The target was a ribosomal subunit interface protein from Bacillales, possibly a single domain of it, and the binder was a nanobody.

Target sequence: MIRFEIHGDNLTITDAIRNYIEEKIGKLERYFNDVPNAVAHVKVKTYSNSATKIEVTIPLKNVTLRAEERNDDLYAGIDLINNKLERQVSKI

Starting nanobody: QVQLQESGGGLVQPGGSLRLSCAASGSIFSRYLMGWYRQAPGKQREQVATIRNEEYIYYADSVKGRFTISRDNAKNTVYLQMNSLKPEDTAVYYCNAEDTFGRYAGQESWGQGTQVTVSS

The two are predicted to dock like this:
Amino acid sequence: MIRFEIHGDNLTITDAIRNYIEEKIGKLERYFNDVPNAVAHVKVKTYSNSATKIEVTIPLKNVTLRAEERNDDLYAGIDLINNKLERQVSKI
Amino acid sequence: QVQLQESGGGLVQPGGSLRLSCAASGSIFSRYLMGWYRQAPGKQREQVATIRNEEYIYYADSVKGRFTISRDNAKNTVYLQMNSLKPEDTAVYYCNAEDTFGRYAGQESWGQGTQVTVSS
């Protein structure tokens, strides 16, 4: 099971944001061979110019998965991050 | 800023059904993630269901298969169909709108709540 450390910069990480991140990115654990204690580090930041930035880092035994995304819609940004991470992990 | 008004709460017997409605006014409704939360006396508020669009709907495990969330963007309204109600569903139910856009992401608006009581 992936553990999540989620930090907001200039926004509150609401229950909905947390659950969306955990449900979307948590499904990646189906690709994690024998890594029972993986930790996903998630940073979410808003900017005065209306963009959001999402950074996700998942250290694994022999590789670190990492993706960044800027998006005007936070939830669309999370979707794109997940797609990037899924592509990385599917190549292991 | 979004203003939210819940309706449809009431007293119902176990196994019964209720349909909650939440009318939204103000900003662009389609931009918001809409949801239902509940709080029973002495407990923390919990997320019950949220809907962003047809591709993302969340349900708490305790309500899966019994509750259905839907939204009508033309009417600026979100609904919670509650079936097979149990005494443990007794709570004040709150409508929530969360902005998803830019610097407003994560900003929430809350309704005043509607009481649902499930009792024999």

The target site comprised helical residues between D15 and E23 and between L74 and D79, strand residues T46 and T52, and loops around T14, S48 and D72. Numbering is sequential along each chain, not by an antibody scheme. All structures and outcomes were computed rather than measured, so real binding may differ. Each design made one replacement in the baseline, the best nanobody up to that point.

Replacing G with V at position 106, in CDR3, was predicted to be strongly deleterious. The glycine had only grazed target T12, T14 and I17, whereas valine rested against L11 and T14. New contacts also formed elsewhere, so the penalty may reflect crowding or loop strain rather than lost interactions.

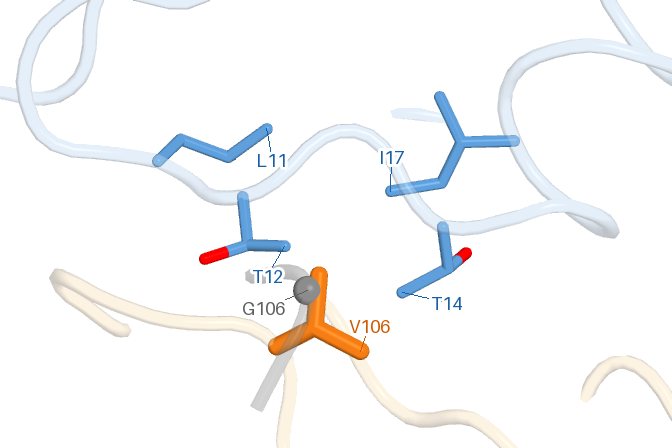
G to V at position 106 near target L11, T12, T14 and I17, with the old side chain gray, the new one orange and target residues blue. These views use one predicted model apiece and draw its polar contacts as dashes; the discussion ignores those that don't recur across predictions.

Y to H at position 58, in CDR2, was predicted to be neutral. Tyrosine had lain against target N19 and E23. Histidine hydrogen-bonded to both but stayed packed only against N19, perhaps an even trade of ring surface for polar contact. Y58 was retained.

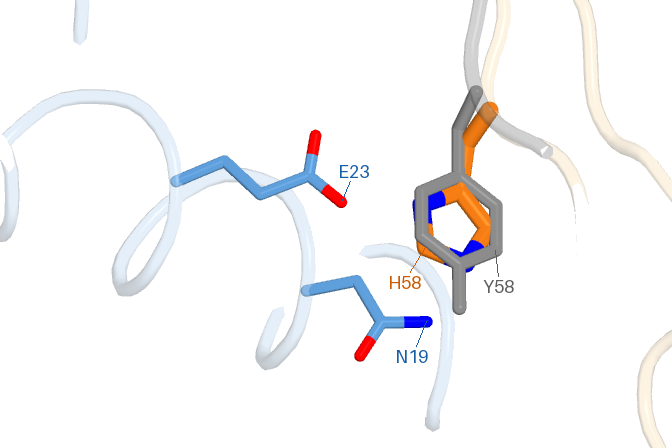
Y to H at position 58, with target N19 and E23.

A neutral effect was also predicted for E to Q at position 108, in CDR3. Both side chains touched target T14, suggesting that the charge mattered little. Binder T100 lost its hydrogen bond to target D73, while the backbone of binder G102 gained one to target T52. The baseline stood.

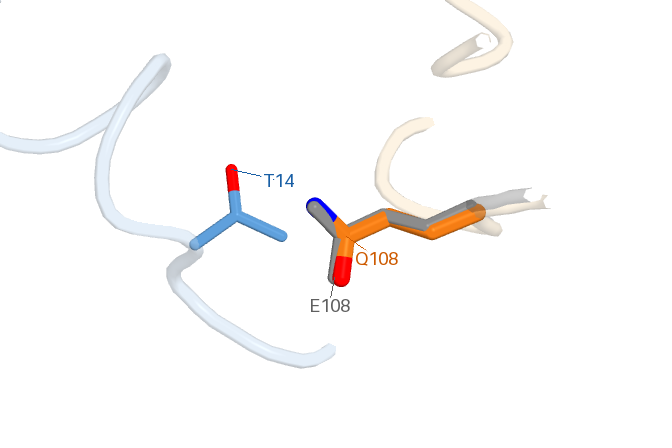
E to Q at position 108, with target T14.

G to P at position 106 was predicted to be strongly deleterious. The light contacts of glycine gave way to a complex with no reliable binding geometry. Proline restricts the backbone and, like valine, may have excluded a loop shape open to glycine.

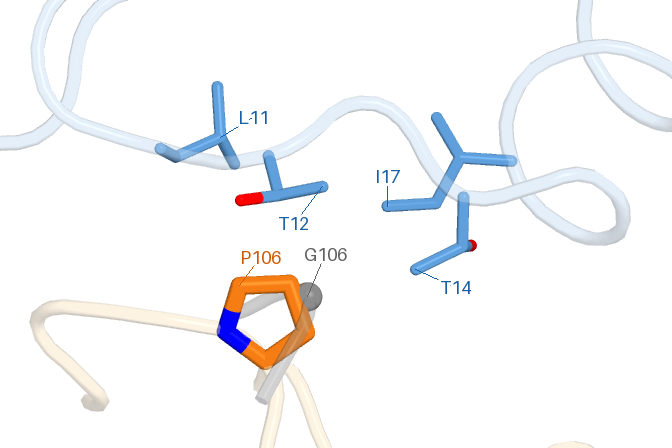
G to P at position 106, with target L11, T12, T14 and I17.

For R to T at position 52, in CDR2, the prediction was strongly deleterious. Arginine had formed salt bridges with target D73 and D79 and leaned on Y75. The short, uncharged threonine only brushed Y20 and Y75, and the nanobody shifted on the target, probably for want of that electrostatic anchor.

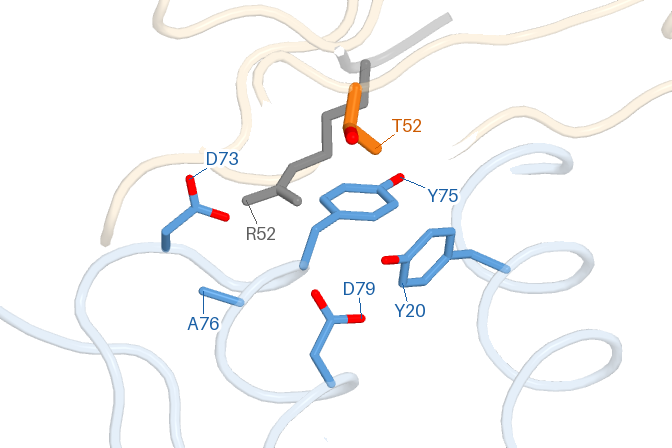
R to T at position 52, with target Y20, D73, Y75, A76 and D79.

R to D at position 52 was likewise predicted to be strongly deleterious, and the nanobody could not be placed with confidence. Aspartate lacked the reach of arginine and would be expected to repel target D73 and D79, its former salt-bridge partners.

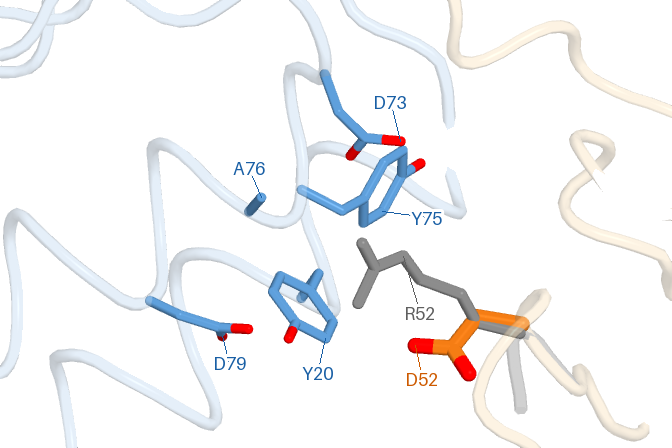
R to D at position 52, laid onto the baseline pose, with target Y20, D73, Y75, A76 and D79.

Replacing L with F at position 33, in CDR1, was predicted to be deleterious. Leucine had touched target Y75, and phenylalanine reached A16 and Y20 as well. The wider contact did not explain the loss, although the rigid ring may have fitted less well.

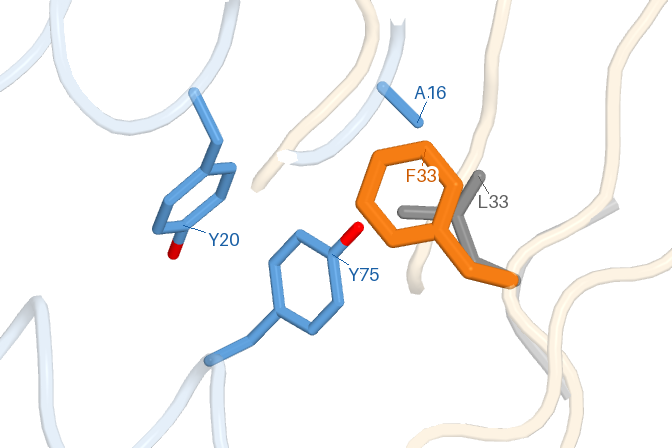
L to F at position 33, with target A16, Y20 and Y75.

R to T at position 103, in CDR3, was predicted to be deleterious. Arginine had rested on target S48 and hydrogen-bonded to its backbone. Threonine kept the contact but gave up that bond, along with length and positive charge. A bond gained between the binder G102 backbone and target T52 evidently did not compensate.

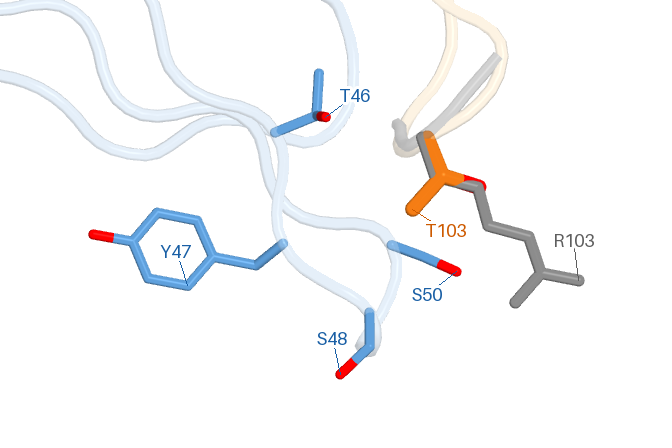
R to T at position 103, with target T46, Y47, S48 and S50.

Y to W at position 58 was predicted to be beneficial, and this design became the baseline. Tryptophan covered target N19 and E23 as tyrosine had, plausibly with more surface against the helix. Target N19 also switched its hydrogen bond from binder Q47, in the framework, to binder Y56.

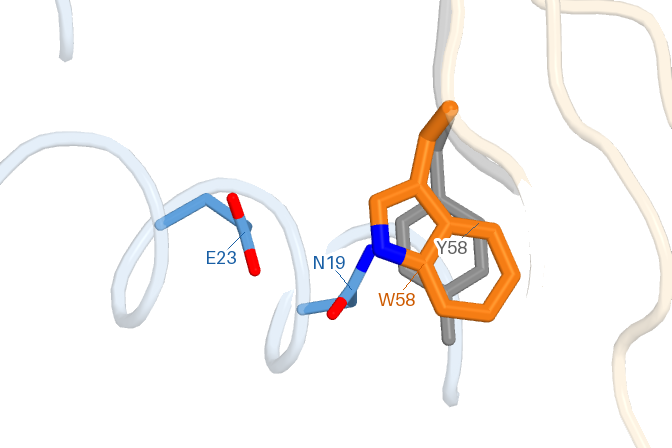
Y to W at position 58, with target N19 and E23.

With R to K at position 103, the predicted effect was neutral, and arginine was kept. Lysine still touched target S48 but, like threonine, lacked the bond to its backbone. Length or positive charge therefore seemed more important than that bond.

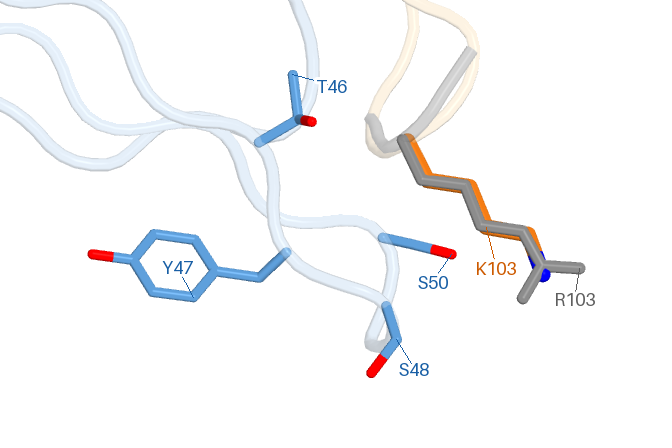
R to K at position 103, with target T46, Y47, S48 and S50.

E to Y at position 98, in CDR3, was predicted to be strongly deleterious. Glutamate had accepted hydrogen bonds from target T14 and Y75 while nestling against T14 and I17. Tyrosine yielded no dependable arrangement of the complex, perhaps because its bulky ring could not reproduce those bonds in the same space.

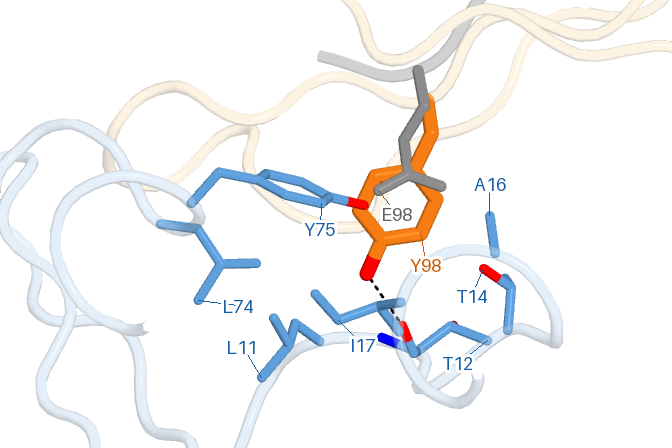
E to Y at position 98, with target L11, T12, T14, A16, I17, L74 and Y75.

A strongly deleterious effect was predicted for G to Y at position 106. Where glycine had made little contact, tyrosine pressed against target I17, T46 and L74 and bonded to the L74 backbone. Binder T100 lost its own backbone bond to L74, and binder W58 lost contact with target E23. All three replacements of this glycine suggested that the loop needed its small size or flexibility.

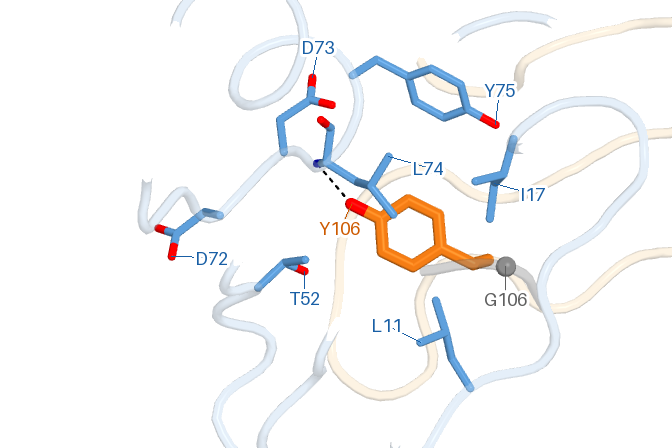
G to Y at position 106, with target L11, I17, T52, D72, D73, L74 and Y75.

G to R at position 102, in CDR3, was predicted to be beneficial and was carried forward. Arginine preserved the backbone-to-backbone hydrogen bond that glycine had made with target D72. It added a salt bridge to D72, a hydrogen bond to the N49 backbone and contact with S50, which probably outweighed the loss of the bond between binder Y56 and target N19.

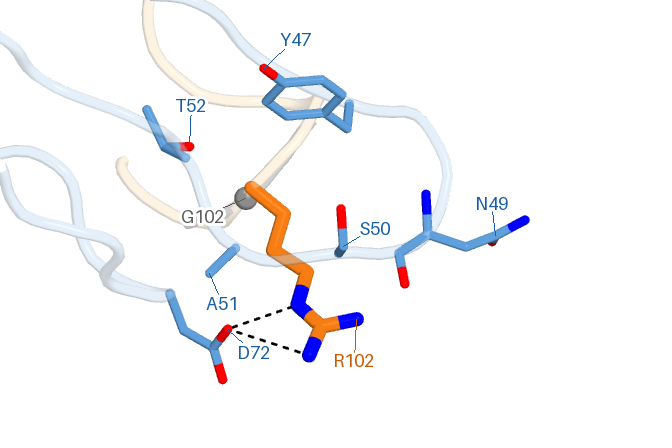
G to R at position 102, with target Y47, N49, S50, A51, T52 and D72.

The replacement of Y with I at position 56, in CDR2, was predicted to be beneficial and entered the baseline. Tyrosine had packed against target Y20, whereas the branched isoleucine also met Y75 and D79, suggesting a closer fit between the helices. Binder Q47 gained a bond to the backbone of target A16. Binder R52 gave up its contacts with Y75 and D79 and settled against D73, so its salt bridge to D79 appeared dispensable here.

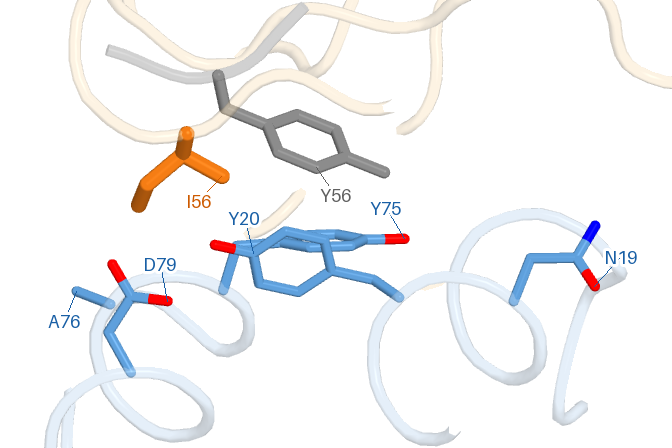
Y to I at position 56, with target N19, Y20, Y75, A76 and D79.

A to M at position 105, in CDR3, was predicted to be deleterious. Alanine had touched target L74, and methionine extended to L11, T46 and T52 as well. However, binder E98 lost its packing against target I17 and Y75, and binder T100 lost its backbone bond to L74. The longer side chain may have pushed the loop out of place.

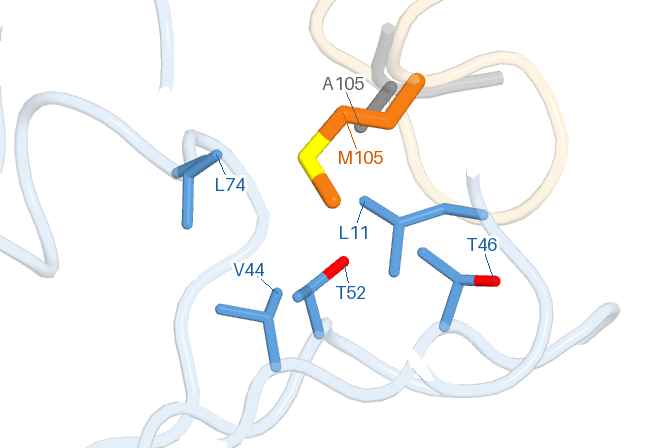
A to M at position 105, with target L11, V44, T46, T52 and L74.

Reverting R to G at position 102 was predicted to be deleterious. Glycine kept the backbone bond to target D72 and formed another to target T52, but the salt bridge and the contacts with N49 and S50 disappeared. This supported a contribution from the arginine side chain, which was retained.

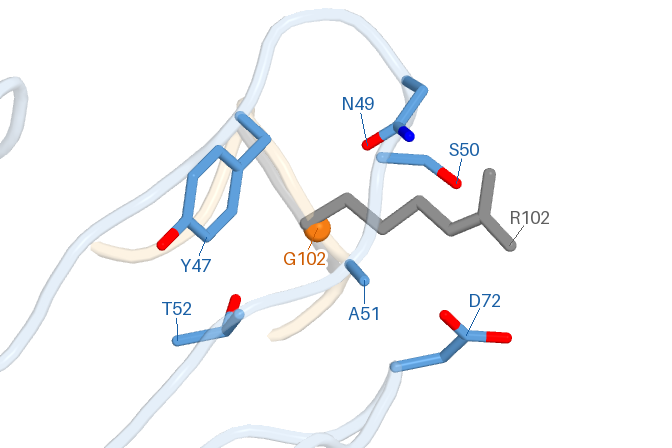
R to G at position 102, with target Y47, N49, S50, A51, T52 and D72.

F to W at position 101, in CDR3, was predicted to be neutral, leaving the baseline unchanged. Both rings lay against target D72, and the larger one found no new partner.

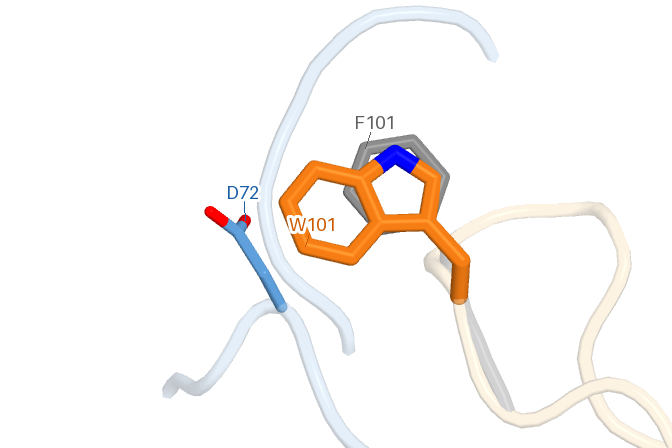
F to W at position 101, with target D72.

The best design combined Y to I at position 56, Y to W at position 58 and G to R at position 102. It was predicted to be a large improvement on the start, with a confidently modelled interface in which binder W58 also touched target Y20 and framework K64 formed a salt bridge with target E23.

Best nanobody: QVQLQESGGGLVQPGGSLRLSCAASGSIFSRYLMGWYRQAPGKQREQVATIRNEEIIWYADSVKGRFTISRDNAKNTVYLQMNSLKPEDTAVYYCNAEDTFRRYAGQESWGQGTQVTVSS

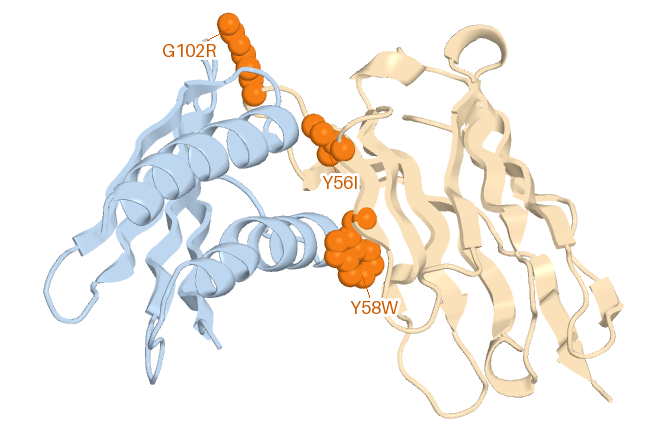
The whole final complex, with the target pale blue, the binder pale orange and the side chains that differ from the start as orange spheres.

Overall, the predictions favored long, positive side chains facing the target's acidic residues, with binder R52 at D73 and R102 at D72, and arginine or lysine at position 103 beside target S48. On the helices they favored a large aromatic at position 58 over target N19 and E23, isoleucine at 56 against Y20 and Y75, and leucine over phenylalanine at 33. Binder E98 supplied hydrogen bonds to target T14 and Y75, and the T100 backbone paired with that of target L74. Positions 101 and 108 tolerated conservative replacements.

The predictions disfavored short or acidic residues at binder position 52, threonine at 103, tyrosine at 98 and added bulk at 105 or 106, where alanine and glycine fared best. Extra contacts alone did not improve predicted binding, particularly when they came at the cost of the CDR3 backbone bond to target L74.